A nanobody against acyl-coenzyme A thioesterase 13

The surface that this nanobody covered on acyl-coenzyme A thioesterase 13 consisted of an exposed strand near the N-terminus and the largely nonpolar face of a neighboring helix, which ran on into a loop. All the structures and effects described here were computed, with binding judged at the predicted interface, and none was measured.

Target sequence: MEWQMEEEEDQEVTLVSAAPEKVICEMKVEEQHANKTGTLHGGLTATLVDSISTMALLCSERGLPGVSVDMNITYMSPAKIGEEIVITAQILKQGRTLAFATVDLTNKATGKLIAQGRHTKHLGN

Starting nanobody: QVQLQESGGGLVQAGGSLRLSCAASGSLSSNAFMGWYRQAPGKQREFVAISVGGFKIIAGSVKGRFTISRDNAKNTVYLQMNSLEPEDTAVYYCNVRDGGVKYWGQGTQVTVSA

Computed backbone of the complex, before any changes:
Amino acid sequence: MEWQMEEEEDQEVTLVSAAPEKVICEMKVEEQHANKTGTLHGGLTATLVDSISTMALLCSERGLPGVSVDMNITYMSPAKIGEEIVITAQILKQGRTLAFATVDLTNKATGKLIAQGRHTKHLGN
Amino acid sequence: QVQLQESGGGLVQAGGSLRLSCAASGSLSSNAFMGWYRQAPGKQREFVAISVGGFKIIAGSVKGRFTISRDNAKNTVYLQMNSLEPEDTAVYYCNVRDGGVKYWGQGTQVTVSA
Repeated sequence: MEWQMEEEEDQEVTLVSAAPEKVICEMKVEEQHANKTGTLHGGLTATLVDSISTMALLCSERGLPGVSVDMNITYMSPAKIGEEIVITAQILKQGRTLAFATVDLTNKATGKLIAQGRHTKHLGN
Repeated sequence: QVQLQESGGGLVQAGGSLRLSCAASGSLSSNAFMGWYRQAPGKQREFVAISVGGFKIIAGSVKGRFTISRDNAKNTVYLQMNSLEPEDTAVYYCNVRDGGVKYWGQGTQVTVSA
């Protein structure tokens, strides 16, 4: 029971491109992604910022996933069930111990910005 | 050290199904990326699917036909391939990325005949 619920809520995103320090994915907003008002959960947006920026870091030269230090998310407009979103993660700077990334969520059809995240990760030694 | 063993490849008719498995020996962190790449004759290795942190990332060319799943207790990742097409013919490689280290399996051949 518990494992079924957790695995049934695993989120599938489609990779559009993966390059060093830049990853672009897409996802269709479906009922399991939405709150009661029919729009993308803010918590899922935060999880996308975390996971896709980490993938961008893993695609970089050093390939270190790091651990989160700070994550800031500005929610700008809703994404409704049935809409497709584009998730663009980009590493802005990777120093020896810290990496700084952005993740933009945009409406695929209109290009309108849904949310923007900034994620700072500690890379360790 | 992590060693990867793929299984489940073979010959199948178009429209058929196969399930690939990749078992990792040794310790992996819960944040390890586990997934699949493939390489057709004369082409570059291309991404198929990856599982990490509650997300499944899948290539657009196989969306709706292939499903990745993971059993953390067994350190095993699976690729369920449905509605196979001749262009899916390739060697499929398991890939694991953990702590900045990349591990590759030896590959398993998948051949889809028309």

Residues are numbered sequentially along each chain, without an antibody numbering scheme. In the starting model, binder G54, K56 and I58 in CDR2 formed backbone hydrogen bonds to target Q11, V13 and L15. Binder F55 and I57 reached the helix, and F33 in CDR1 rested on target L58. Each mutant was compared with the parent sequence, meaning the best design up to that point. Swaps always refer to the binder.

For F33→P + G53→L, predicted binding improved greatly. Glycine 53 had only grazed target S51, whereas leucine lay against D50, S51 and T54 and made a backbone hydrogen bond to S51. Proline kept the contact with target L58 and added P65. The pose shifted, bringing new hydrogen bonds from binder V52 to target S51 and from binder R97 to the target G63 backbone. Fuller coverage of the helix and loop may explain the gain, though neither swap was tested alone. This mutant became the parent sequence.

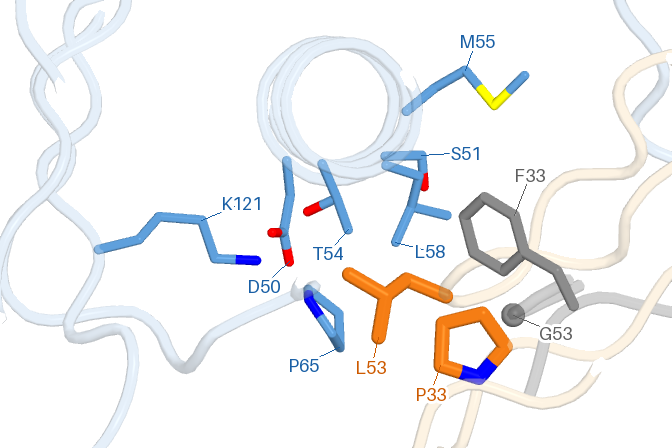
F33→P + G53→L beside target D50, S51, T54, L58 and P65, with old side chains in gray, new ones in orange and target residues in blue. Here and below, any dashes link polar atoms that lie close in one sampled model; the text goes by what most predictions agree on, which may be fewer bonds.

L53→G + I58→Y was likely neutral for binding. Glycine gave up the leucine's packing but retained the backbone bond to target S51. Tyrosine, like isoleucine, lay on target E12 and paired with V13 and L15, while binder K63 gained contact with V13. Either the leucine was dispensable or the tyrosine made up for it.

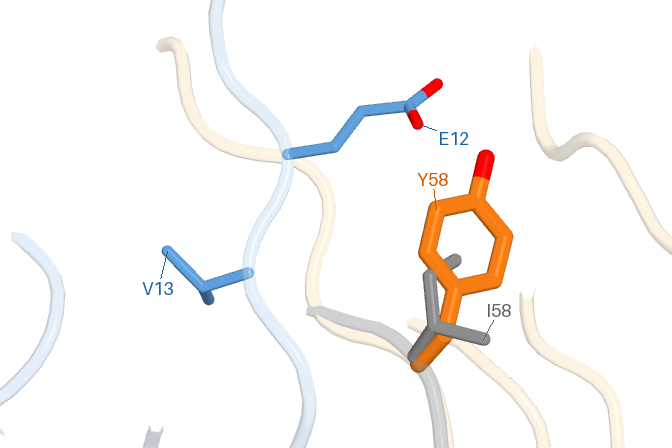
I58→Y with target E12 and V13.

With K56→R + R97→A, the binder likely ranked alongside the parent sequence. Arginine 56 kept the salt bridge to target D10 and added one to E12. Alanine 97 touched target P65 but could not replace the arginine's hydrogen bonds to the L58 and G63 backbone, and binder K102 lost its bond to target E61. Gains and losses may have canceled, or these exposed polar contacts may have counted for little.

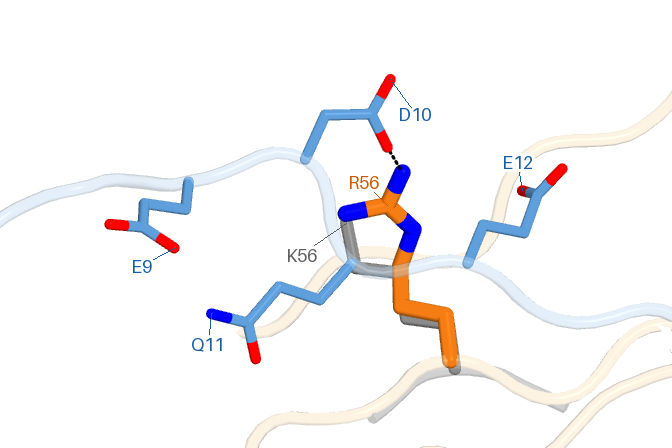
K56→R with target E9, D10, Q11 and E12.

Introducing L53→G + K102→S brought a large decline in predicted binding. Lysine 102 in CDR3 had bonded to the target E61 backbone and lain against G63, while the short serine only brushed P65. Glycine 53 lost its hold on target S51, the pose moved, and binder P33 and I50 left their target contacts. Since the same glycine had been tolerated alongside Y58, the loss of the lysine, or the combination, was the more plausible cause.

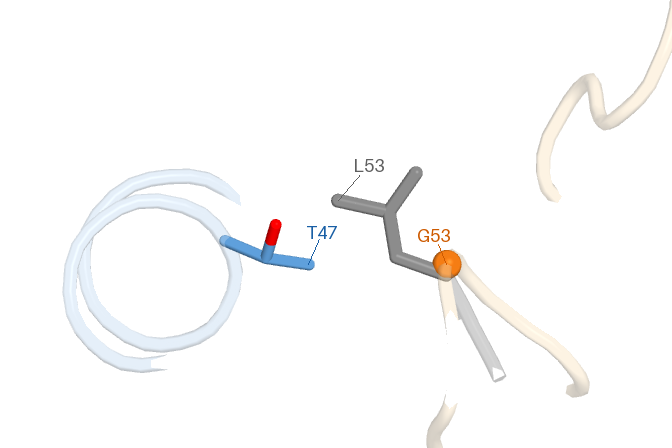
L53→G near target T47, with the old binder laid onto the new pose.

For I58→N + K102→L, predicted binding deteriorated sharply. Isoleucine had sat on target E12 within the strand pairing, and lysine had bonded to the target loop. The mutant gave no reliable pose, so its contacts could not be interpreted.

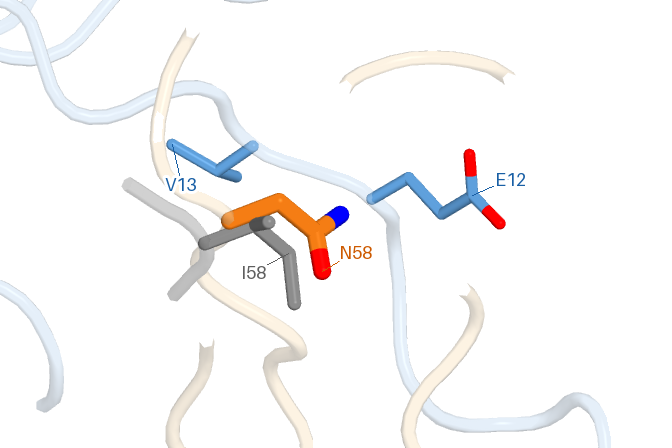
I58→N with target E12 and V13.

I58→N alone was likely very detrimental to binding. The backbone bonds to target V13 and L15 survived, but packing on E12 disappeared, as did the contact of binder L53 with target T54. Asparagine is small, polar and a poor strand former, so the pairing apparently needed side-chain support. This swap could by itself have accounted for the preceding decline.

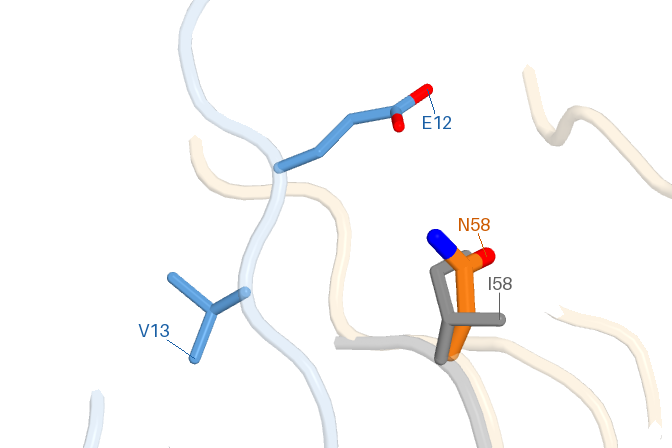
The single swap I58→N beside target E12 and V13.

With G99→V + V101→S, the binder likely ranked above the parent sequence. Glycine 99 had made no steady contact, while valine lightly touched target P65, G66 and V67. Position 101 skimmed target L64 both before and after. Binder K102 moved its hydrogen bond from the target E61 backbone to that of R62 and gained packing on L64. The pair may have seated CDR3 better against the loop, and both swaps were carried forward.

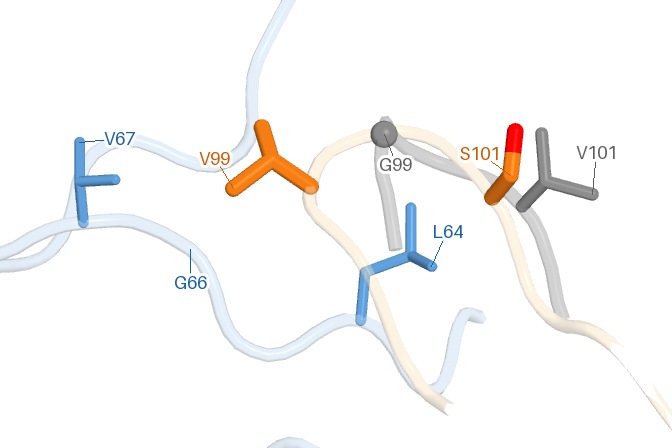
G99→V + V101→S with target L64, G66 and V67.

Introducing V52→I produced no real shift in predicted binding. Valine had touched target S51 and T54 and made a backbone bond to S51. Isoleucine lay on T54 and M55 instead, without that bond, apparently exchanging one hold on the helix for a comparable one.

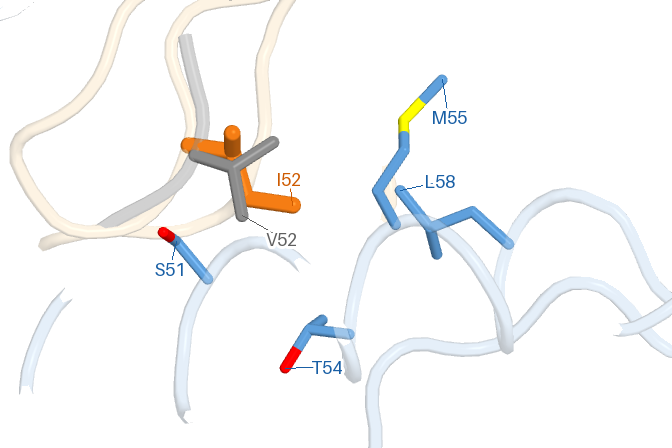
V52→I with target S51, T54, M55 and L58.

For R97→K + K102→R, predicted binding deteriorated greatly. Lysine 97 still touched target L58 but lost the P65 contact and the bonds to the L58 and G63 backbone. Arginine 102 only grazed target E61 to G63, without the lysine's bond to R62. Both positive charges were preserved, which suggests that reach and hydrogen-bond geometry mattered more here than charge alone.

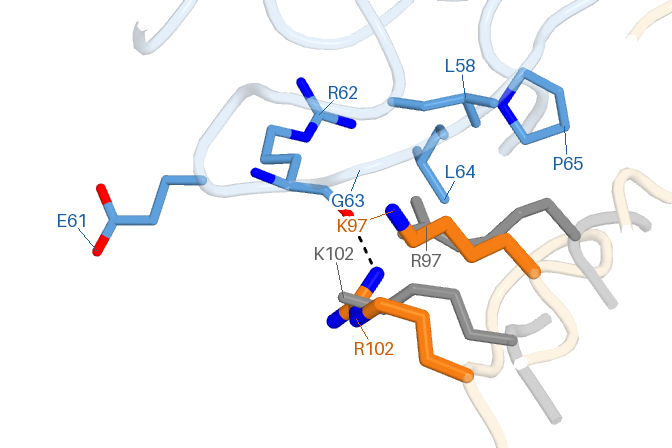
R97→K + K102→R with target L58 and the loop from E61 to P65.

V52→A + L53→P was likely very detrimental to binding. Both backbone bonds to target S51 vanished, along with the packing of these two residues on the helix. Binder P33, I50 and K102 also lost contacts, and a new bond from binder G54 to target Q11 did not compensate. Proline lacks an amide hydrogen and restricts the backbone, so it may have distorted CDR2, although the smaller alanine could also have contributed.

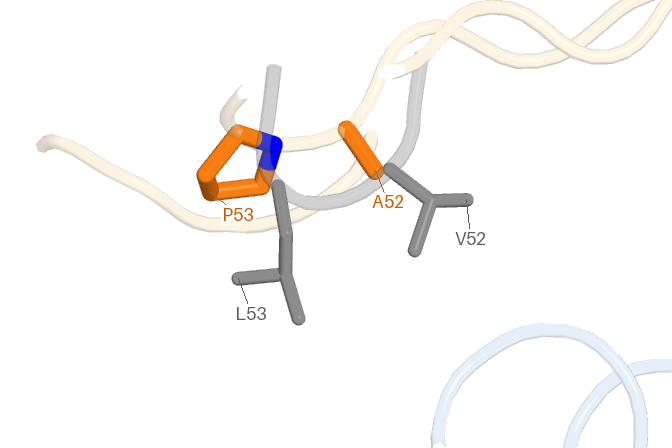
V52→A + L53→P, with the old binder laid onto the new pose and no target residue close enough to be drawn.

With K56→D, the binder likely ranked level with the parent sequence. Lysine had lain against target E8, E9 and E12 and bonded to the E8 backbone. Aspartate lost all of this but kept the backbone pairing with Q11 and V13. That a charge reversal was tolerated beside so acidic a stretch suggests that this position worked mainly through its backbone.

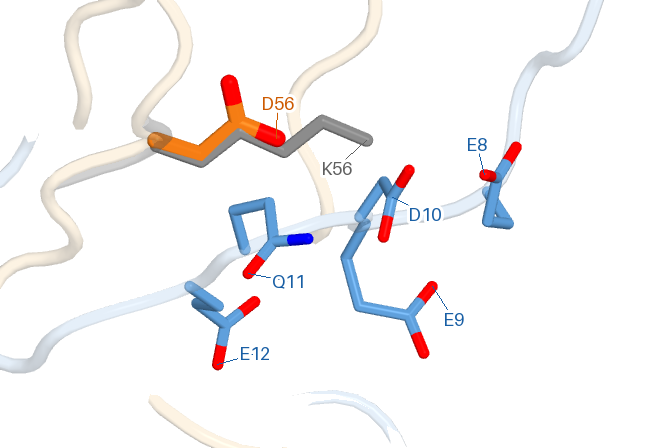
K56→D with target E8 through E12.

Introducing R97→G + G100→L led to a decline in predicted binding. Glycine 97 lost the arginine's bonds to target L58 and G63 and barely reached P65. Leucine 100 found target G124, where the former glycine had only skimmed L64, but binder K102 slipped off L64. Alanine had been tolerated at 97 in an earlier pair, so added flexibility or the new leucine may have mattered as well as the missing bonds.

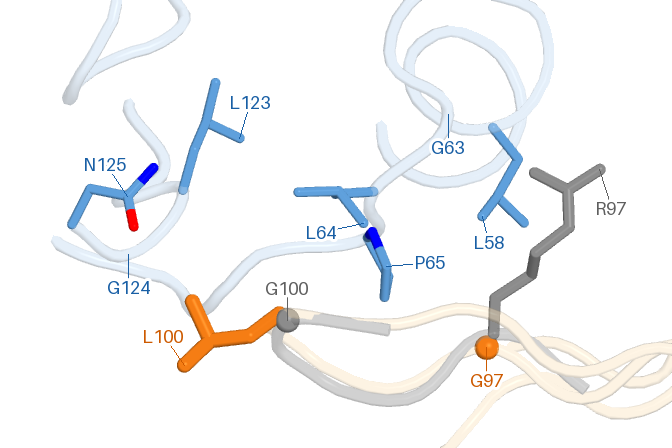
R97→G + G100→L with target L58, G63, L64, P65 and G124.

For F55→V, predicted binding improved. Phenylalanine had spread across target Q11, V13, L44, T47, L48 and S51. Valine kept only V13, L48 and S51, and binder K56 gained contact with target D10. The smaller contact area does not explain the gain, but a compact, β-branched residue may have fitted between strand and helix with less strain. This mutant became the parent sequence.

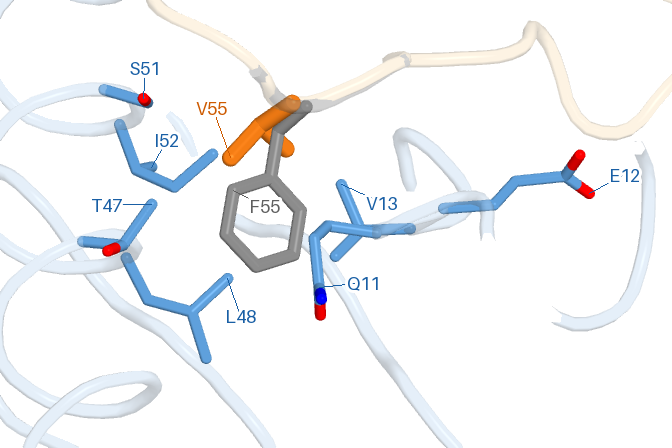
F55→V with target Q11, V13, T47, L48 and S51.

V52→I + D98→E was likely neutral for binding. Isoleucine again exchanged target S51 for M55, and position 98 remained only in light touch with target L64 and P65. Binder L53 lost its bond to target S51 and K56 its contact with D10, at no evident net cost.

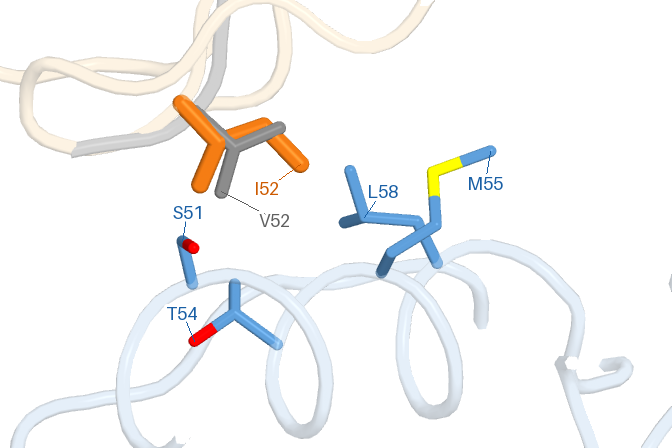
V52→I with target S51, T54, M55 and L58.

With D98→G + S101→D, the binder likely ranked alongside the parent sequence. Both positions stayed at the margin, 98 near target L64 and P65 and 101 near L64. Binder K102 lost its bond to target R62 and its packing on L64, so those particular contacts did not appear essential.

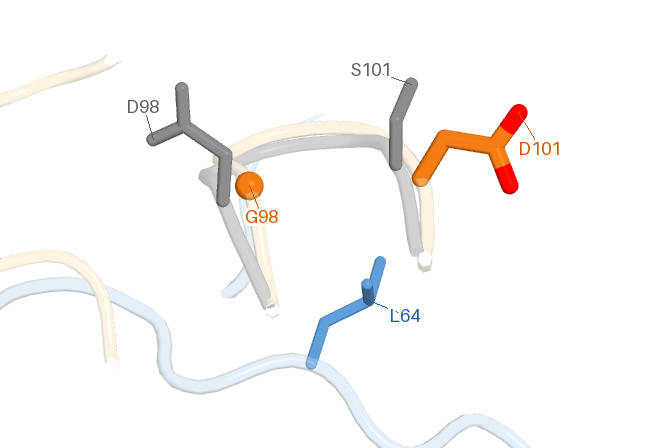
D98→G + S101→D near target L64.

Introducing I58→V + K102→L caused a steep decline in predicted binding. Valine preserved the isoleucine's contact with target E12 and its pairing with V13 and L15. Leucine 102, unable to donate a side-chain hydrogen bond, made no steady contact where lysine had engaged target R62, G63 and L64. The contacts pointed to position 102, although neither swap was isolated.

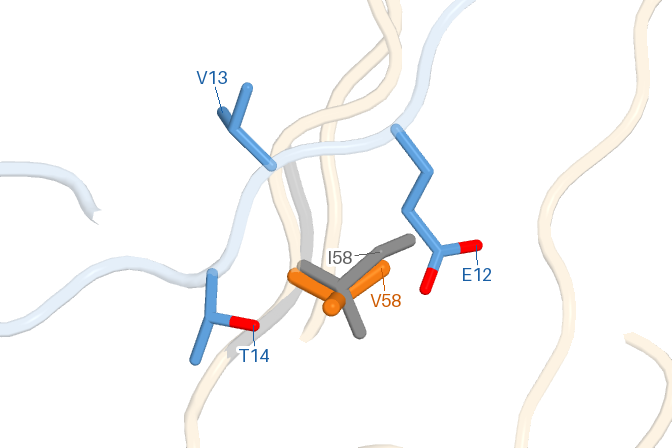
I58→V with target E12, V13 and T14.

For A59→S + D98→G, predicted binding remained about the same. Serine 59 brushed target T14 where alanine had brushed L15, and position 98 stayed peripheral to L64 and P65. Binder K102 again lost its R62 bond and L64 packing without a clear penalty.

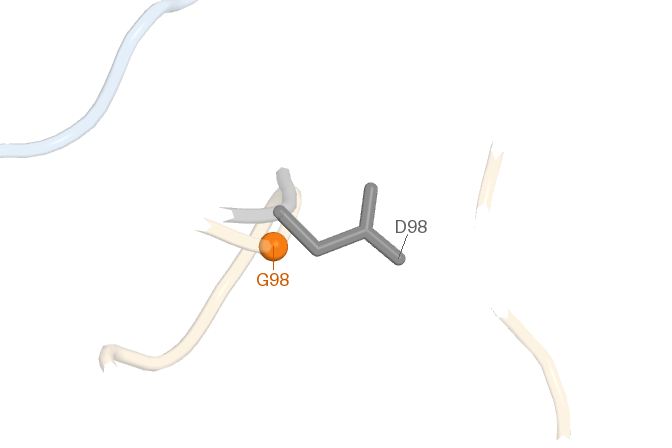
D98→G, with no target residue close enough to be drawn.

S101→K was likely neutral for binding. Lysine, like serine, scarcely touched target L64, and its charge probably remained in solvent.

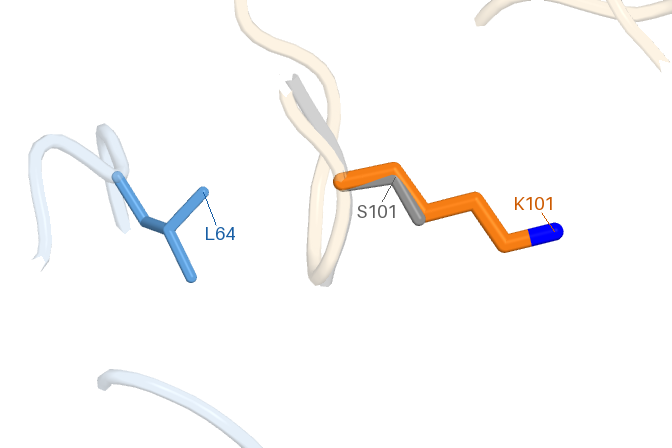
S101→K near target L64.

The best design overall carried F33→P + G53→L + G99→V + V101→S + F55→V. It was predicted to bind far better than the starting nanobody, and its interface was modelled with confidence.

Final nanobody: QVQLQESGGGLVQAGGSLRLSCAASGSLSSNAPMGWYRQAPGKQREFVAISVLGVKIIAGSVKGRFTISRDNAKNTVYLQMNSLEPEDTAVYYCNVRDVGSKYWGQGTQVTVSA

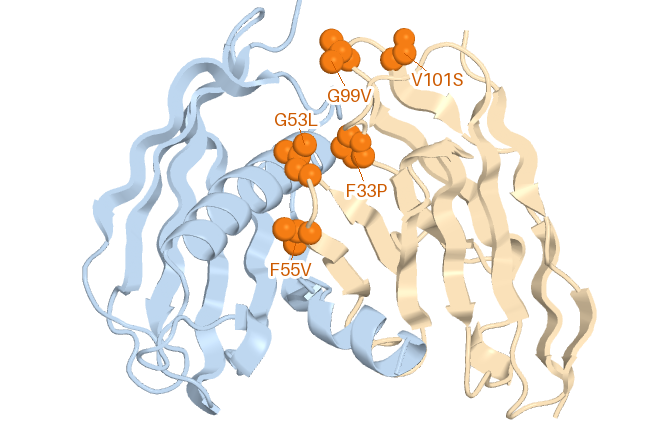
The whole final complex, with the target in pale blue, the binder in pale orange and side chains that differ from the start as orange spheres.

At the target strand, the predictions favored backbone pairing of binder 56 and 58 with Q11, V13 and L15. Charge at 56 mattered little, but 58 appeared to need a hydrophobic or aromatic side chain over target E12, and asparagine fared badly. Along the helix they favored compact nonpolar residues: valine over phenylalanine at 55, valine or isoleucine at 52, and proline at 33 together with leucine at 53. Binder F47, I50 and I57, which were never varied, covered target M55. Alanine at 52 combined with proline at 53 was a pairing to avoid.

At the target loop, the predictions favored valine at binder 99 together with serine at 101, and keeping R97 and K102 within reach of the target backbone. Every mutant that replaced K102 ranked far lower, though each carried a second swap and the lysine's individual contacts could be lost without a clear cost. Binder positions 59, 98 and 101 lay at the rim and tolerated the small or charged residues tried there.